# Questions for a Helical Face: Designing a Binder Trial by Trial

Start with a tryptophan. It sits on a helix of our target, broad, aromatic and mostly greasy, with a second tryptophan further along the same chain. What should a binder place against such a surface, and what should surround it?

The target is a bacterial protein with an HTH arsR-type domain, a fold best known from DNA-binding repressors. The binder is an 80-residue helical minibinder. Every structure and every binding outcome here is computed; none has been measured at the bench.

Target: MTNQVFAALADPHRREILLRLATQGQLTTGELTADLNMSRQGATRHLLILQEAGLVHSHREGRTIYRKLNAEPLRGTTEWIQSLEIKWDAALDRLSSTYSDPTM

Starting binder: SNEREERIKAVLLLMLAFLAGELAENIKKLIEAMKEIRDAYRDYQSGKISLDELASRLMSILEKAVPKIAEENREAISKL

In silico complex, binder last:
Amino acid sequence: MTNQVFAALADPHRREILLRLATQGQLTTGELTADLNMSRQGATRHLLILQEAGLVHSHREGRTIYRKLNAEPLRGTTEWIQSLEIKWDAALDRLSSTYSDPTM
Amino acid sequence: SNEREERIKAVLLLMLAFLAGELAENIKKLIEAMKEIRDAYRDYQSGKISLDELASRLMSILEKAVPKIAEENREAISKL
Repeated sequence: MTNQVFAALADPHRREILLRLATQGQLTTGELTADLNMSRQGATRHLLILQEAGLVHSHREGRTIYRKLNAEPLRGTTEWIQSLEIKWDAALDRLSSTYSDPTM
Repeated sequence: SNEREERIKAVLLLMLAFLAGELAENIKKLIEAMKEIRDAYRDYQSGKISLDELASRLMSILEKAVPKIAEENREAISKL
């Protein structure tokens, strides 16, 4: 996991934004501000930081901008941990997509 | 459903990343917390424990490792 990702995760408001996106899918800035008791300006600043770290993707549908969790930079966290001799098998990332016969 | 499993995976991945940020200088404690999370998820996937039991074990693991992260994740875990 890069230093930029670690820095993005250091703020509790940004951690809460990510958790909301993980549990609710995609949300607009307005939806995030309504539930997180933060100003629109504050939420936009946090979203920019998360987007620069690659943790949030944004896409436009008409006049609305939707924010979505991008987990790809967090896969580097898994790889970093594996370098510390923790073996993450497919249990968290790929078990549902790669189920095989239990005898295997 | 598949959406529920993807939410569980996303929350678990965030928990691992938050723990790594908080425990980077305590590698033994980080490794222990991550192994416990892995084992809890495997028990859930195999049917040994329910989703409610998984949520309870995740909270316990977080509270032991980094209580402030546990509090921040309480609502998200309760919504699994």

The tryptophan is target Trp80, and its partner is Trp88. The starting binder has no reliable predicted pose, so its contacts cannot be named. It is our first template, and an edited design replaces it only if predicted to bind more strongly.

## 1. Leu14, Tyr41 and Glu72

Does combining Leu14 to Phe (helix 1), Tyr41 to Phe (helix 2) and Glu72 to Asn (helix 4) improve binding to the target? The old residues have no dependable contacts to report.

Prediction: No, it makes binding worse. The new pose is unreliable too. Glu72 to Asn removes a negative charge, which may hurt, but the three edits cannot be separated.

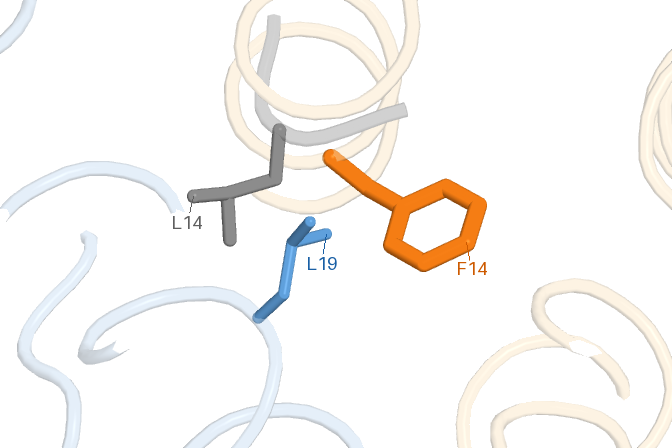
Leu14 to Phe, with the old side chain gray, the new one orange and target Leu19 blue. Each close-up shows one of several predicted models, with close polar atoms joined by dashes; a bond that most other predictions lack is treated as absent in the text.

## 2. Leu12, Ala17 and Asn73

Sort this set into stronger binder, weaker binder or no change: Leu12 to Ile and Ala17 to Leu on helix 1, with Asn73 to Thr on helix 4. The template's contacts here remain unknown.

Prediction: Weaker binder. No trustworthy contacts appear. Leucine is much bulkier than alanine, so crowding at 17 is possible, though nothing here isolates it.

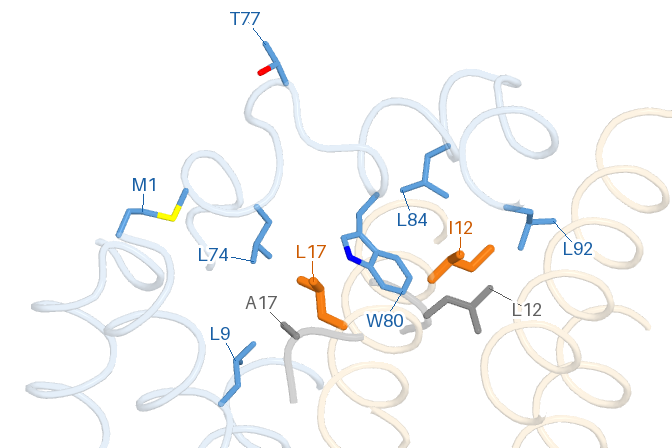
Ala17 to Leu and Leu12 to Ile, drawn with target residues including Met1, Leu9, Leu74 and Trp80.

## 3. Leu14, Tyr41 and Gln45

Identify the impact of Leu14 to Phe, Tyr41 to Leu and Gln45 to Asp on the binding strength of this binder. The first lies on helix 1, the others on helix 2, and none has a known partner.

Prediction: Binding strength decreases. Phe14 fares poorly in company again, but with no firm pose the contacts do not say which edit is responsible.

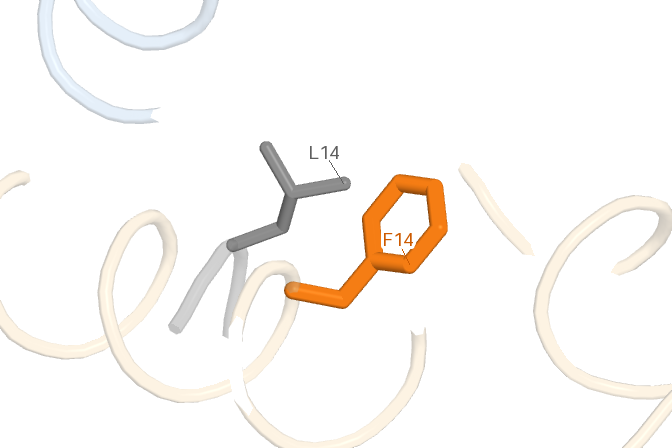
Leu14 to Phe, with no target residue close enough to be drawn.

## 4. Glu6 to Met

Explain whether the Glu6 to Met variant gains or loses affinity compared with the template. Glu6 is an acid near the start of helix 1, its contacts unresolved.

Prediction: It loses affinity. Met6 has no reliable contacts either. The edit swaps a charge for a greasy side chain, and losing that charge is a plausible cost.

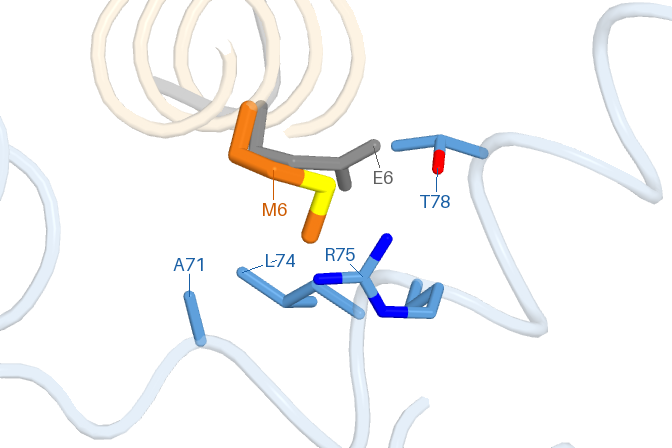
Glu6 to Met, near target Ala71, Leu74, Arg75 and Thr78.

## 5. Leu12 to Phe

Does Leu12 to Phe, a single edit on helix 1, improve binding to the target? What Leu12 touches in the template is not known.

Prediction: No, it makes binding worse. The pose stays uncertain. Phenylalanine is also greasy, so a change of size or shape is the likelier problem.

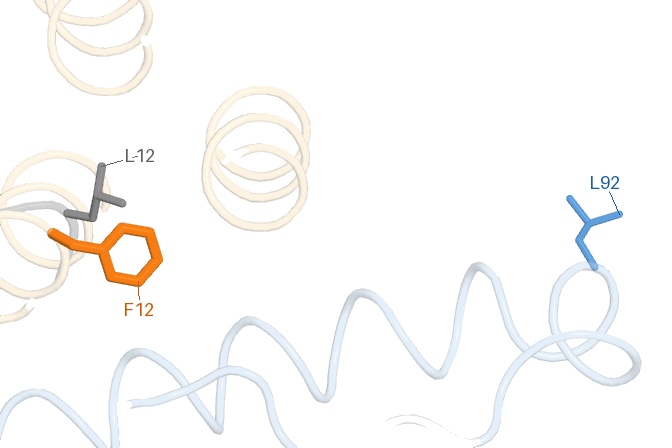
Leu12 to Phe, drawn with target Leu92.

## 6. Ala17, Phe18 and Leu30

Stronger binder, weaker binder or no change: where does the set Ala17 to Glu, Phe18 to Arg and Leu30 to His belong? The first two sit on helix 1, the third on helix 2, all without assigned contacts.

Prediction: Weaker binder. No dependable contacts emerge. All three edits add polarity, which probably costs greasy packing, though the share of each is unknown.

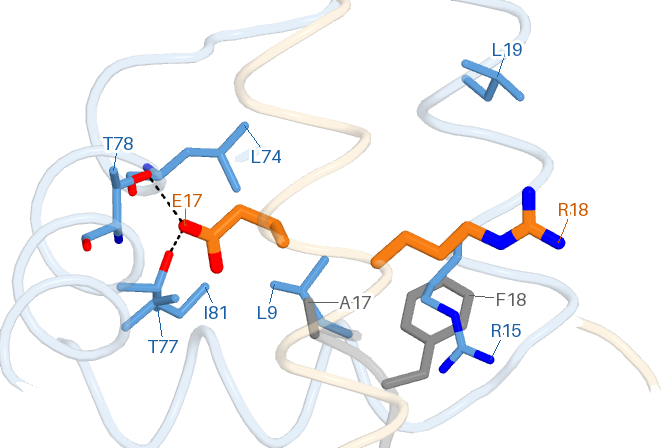
Ala17 to Glu and Phe18 to Arg, with target residues including Leu9, Arg15, Leu19 and Leu74.

## 7. Leu14, Glu22 and Arg42

What happens to binding strength when Leu14 to Asn and Glu22 to Tyr on helix 1 join Arg42 to Lys on helix 2? Again, the template offers no contacts to consult.

Prediction: Binding strength decreases. The variant has no firm pose. Asn14 is polar where leucine was greasy, and Tyr22 lacks glutamate's charge; either could contribute.

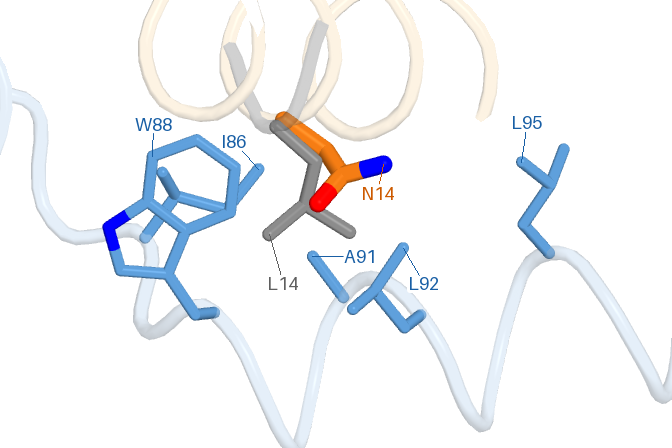
Leu14 to Asn, with target Ile86, Trp88, Ala91, Leu92 and Leu95.

## 8. Asn73 to Thr

Trial 2 included this edit; here it stands alone on helix 4. Does the Asn73 to Thr variant gain or lose affinity relative to the template, where Asn73 has no known partner?

Prediction: It loses affinity. So this edit is unfavorable by itself. Both side chains are polar and uncharged, and the unresolved contacts do not explain the loss.

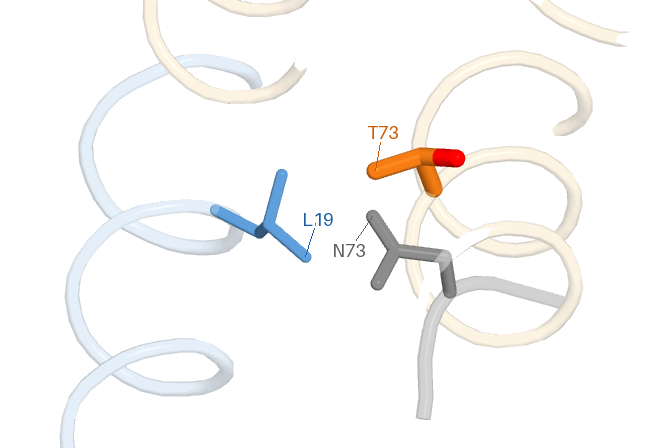
Asn73 to Thr, drawn beside target Leu19.

## 9. Glu6 to Ile

Back to helix 1. Does Glu6 to Ile improve binding to the target, given that Glu6 still has no assigned contact?

Prediction: No, it makes binding worse. The new contacts are equally unclear. Like Met6, Ile6 is greasy and uncharged, so the result fits a preference for the acid.

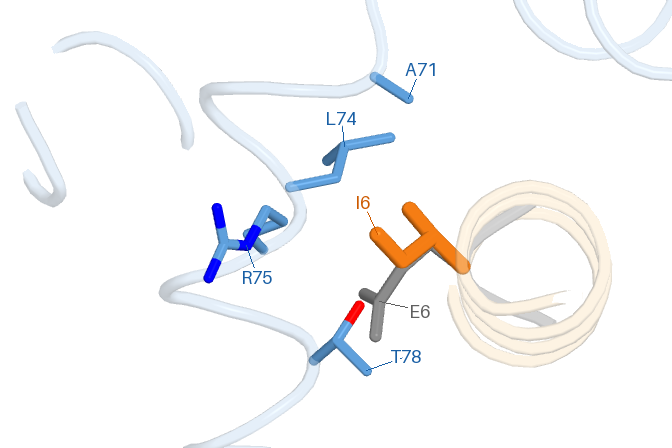
Glu6 to Ile, near target Ala71, Leu74, Arg75 and Thr78.

## 10. Arg42 to His

Sort Arg42 to His into stronger binder, weaker binder or no change. Arg42 is on helix 2, with its surroundings undefined in the template.

Prediction: No change. His42 makes no lasting contact with the target, so the position probably matters little. The template stays as it is.

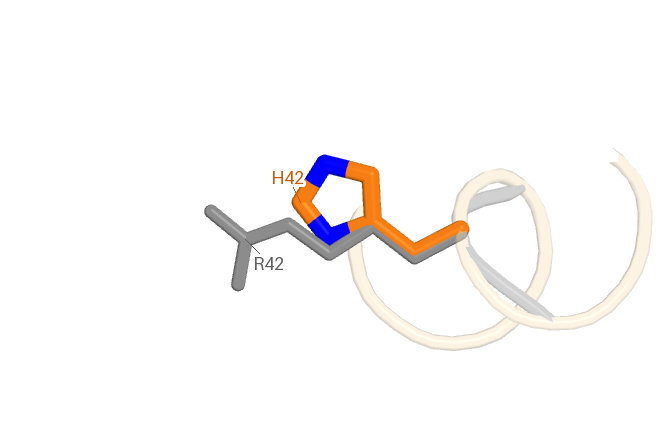
Arg42 to His, with no target residue close enough to be drawn.

## 11. Phe18, Glu72 and Asn73

Identify the impact of Phe18 to Glu (helix 1), Glu72 to Arg and Asn73 to Gln (both helix 4) on binding strength. None of the old side chains has a confirmed contact.

Prediction: Binding strength decreases. The pose remains unreliable. Phe18 loses its greasy ring and Glu72 reverses its charge, both plausible costs, but the trial cannot divide the blame.

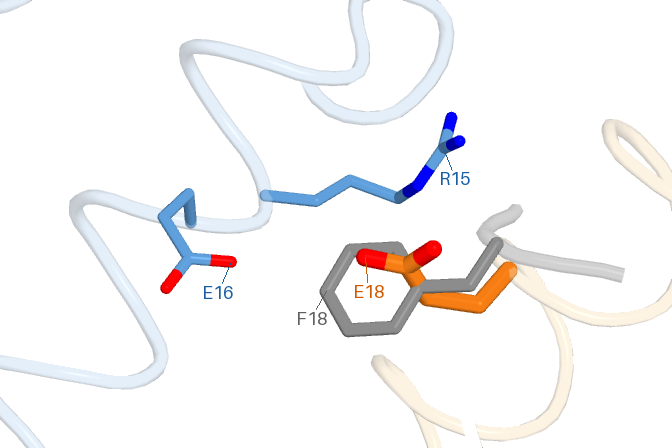
Phe18 to Glu, with target Arg15 and Glu16.

## 12. Glu72 to Gln

Now take position 72 alone, on helix 4. Does the Glu72 to Gln variant gain or lose affinity compared with the template, whose contacts there are unknown?

Prediction: It loses affinity. No firm contacts appear. Glutamine is nearly glutamate's size but uncharged, so the negative charge itself may be what matters.

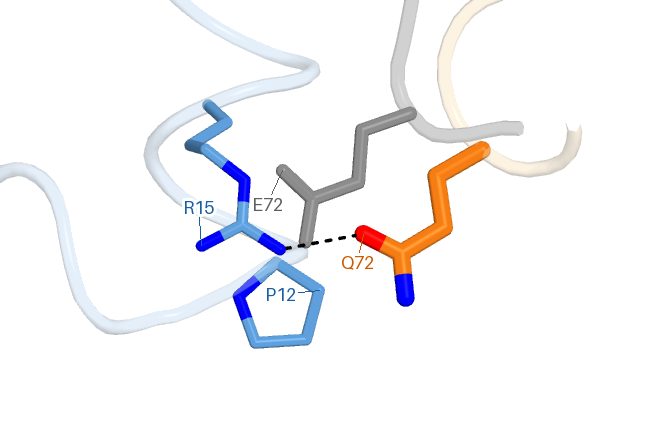
Glu72 to Gln, near target Pro12 and Arg15.

## 13. Lys79 to Asn

Does Lys79 to Asn, near the end of helix 4, improve binding to the target? Lys79 has no established contact in the template.

Prediction: No, it's roughly neutral. Asn79 has none either. Losing this positive charge appears to matter little, and the template is kept.

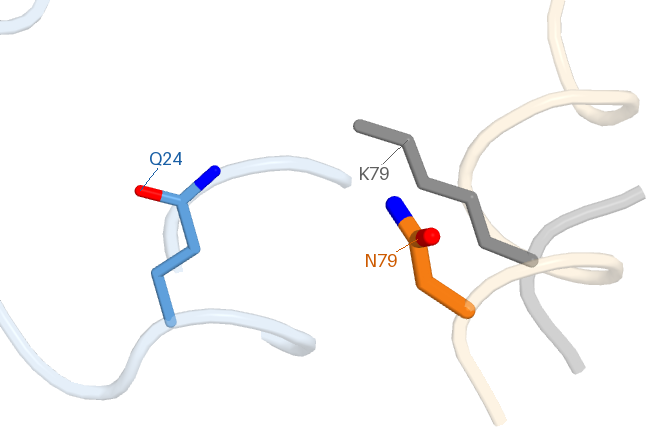
Lys79 to Asn, drawn with target Gln24.

## 14. Ala20 to Arg

Stronger binder, weaker binder or no change: which bin suits Ala20 to Arg? Ala20 is a tiny side chain on helix 1, again with no contact we can name.

Prediction: Stronger binder, by a large margin. Arg20 now lies against target Trp80. A long side chain offers more contact than alanine, and its positive charge can suit an aromatic ring; that is the likely reason. This design becomes the template.

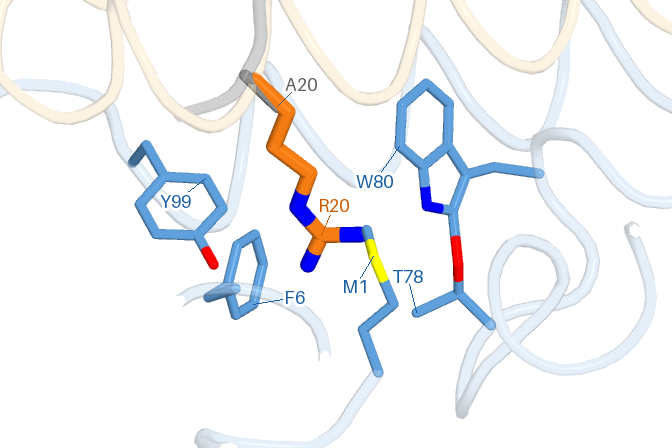
Ala20 to Arg, with target Met1, Phe6, Thr78, Trp80 and Tyr99.

## 15. Ile31 to Phe

Identify the impact of Ile31 to Phe, on helix 2, on binding strength. In the new template, Ile31 rests against target Leu95 and Ser96.

Prediction: Binding strength is unaffected. The pose shifts, and Phe31 meets target Leu84 and Trp88 instead. Elsewhere, binder Lys9 loses its salt bridge with target Glu85. Gains and losses may simply offset, and the template stands.

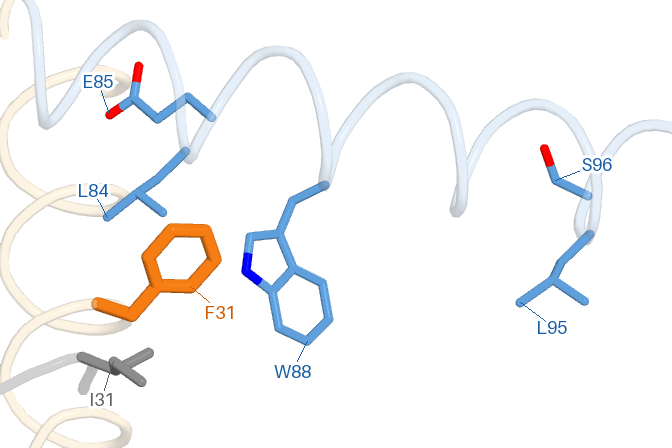
Ile31 to Phe, with target Leu84, Glu85, Trp88, Leu95 and Ser96.

## 16. Glu22 to Phe

Does the Glu22 to Phe variant gain or lose affinity compared with the template? There, Glu22 on helix 1 forms a salt bridge with target Arg15.

Prediction: It loses affinity, and heavily. The variant has no dependable pose. Phenylalanine cannot form a salt bridge, so Arg15 probably loses a charged partner.

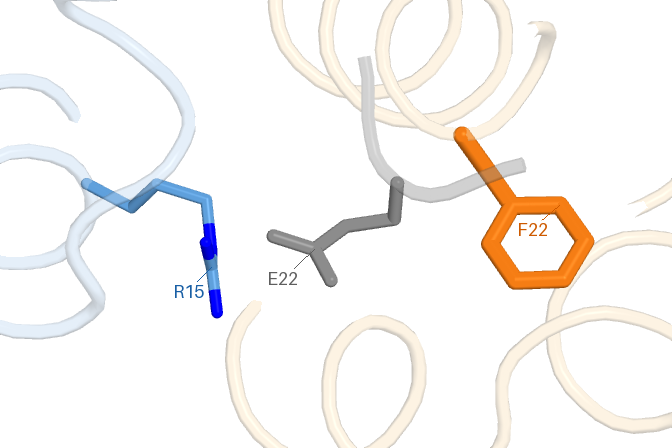
Glu22 to Phe, drawn beside target Arg15.

## 17. Lys9, Leu16 and Val66

Does combining Lys9 to Glu and Leu16 to Ile on helix 1 with Val66 to Ser in a loop improve binding to the target? In the template, Lys9 touches target Leu84 and pairs with Glu85, Leu16 packs between Trp80 and Trp88, and Val66 has no lasting contact.

Prediction: Yes. The pose shifts: Glu9 forms a salt bridge with target Arg75, Ile16 meets Thr77, and Ser66 still touches nothing steadily. Binder Arg38 now pairs with target Glu85, while Leu30 reaches Trp80. Better-matched charges are a likely factor, but no single edit earns the credit. This design is carried forward.

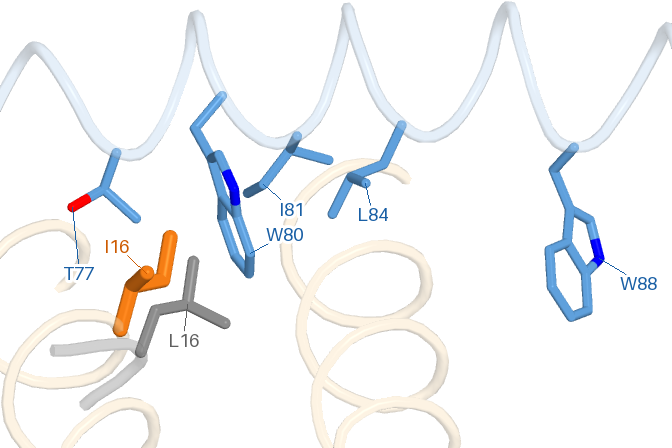
Leu16 to Ile, with target Thr77, Trp80, Ile81, Leu84 and Trp88.

## What this target wants from a binder

The last carried-forward design is the overall best, predicted to bind far more strongly than the start, with a confident modelled interface.

Final binder: SNEREERIEAVLLLMIAFLRGELAENIKKLIEAMKEIRDAYRDYQSGKISLDELASRLMSILEKASPKIAEENREAISKL

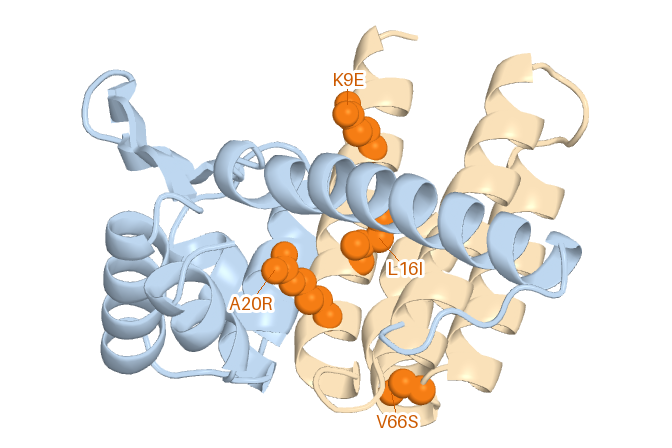
The whole final complex, target pale blue and binder pale orange, with side chains that differ from the start as orange spheres.

The predictions favor a greasy core framed by matched charges. On helix 1, binder Leu14 packs against target Leu18, Leu19 and Leu74, while Phe18 covers Leu9, Arg15 and Leu19. Replacements at both positions fared worse, though always alongside other edits. On helix 2, Leu30 and Met34 cover target Trp80, so greasy side chains look suitable there.

Position 20 favors a long, positive arginine over alanine. In the final pose it rests against target Met1 and Phe6 rather than Trp80, so its partner depends on the pose.

For charge, give target Arg15 an acid: Glu72 pairs with it in the final model, and neutral Gln72 alone was predicted weaker. Keep Glu22 as well, since Phe22 was sharply worse, even though its salt bridge belongs to the earlier pose. Glu9 suits Arg75, and Arg38 suits Glu85, but both pairings arrived with a combined edit.

Avoid trading Glu6 for a greasy residue, Leu12 for phenylalanine, or Asn73 for threonine; each was predicted weaker alone. Positions 42 and 79 seem more tolerant: His42 and Asn79 were each neutral in the starting template. Final Lys68 and Lys79 sit near target Arg15 and Arg20, like charges that remain possible weak points, not proven ones.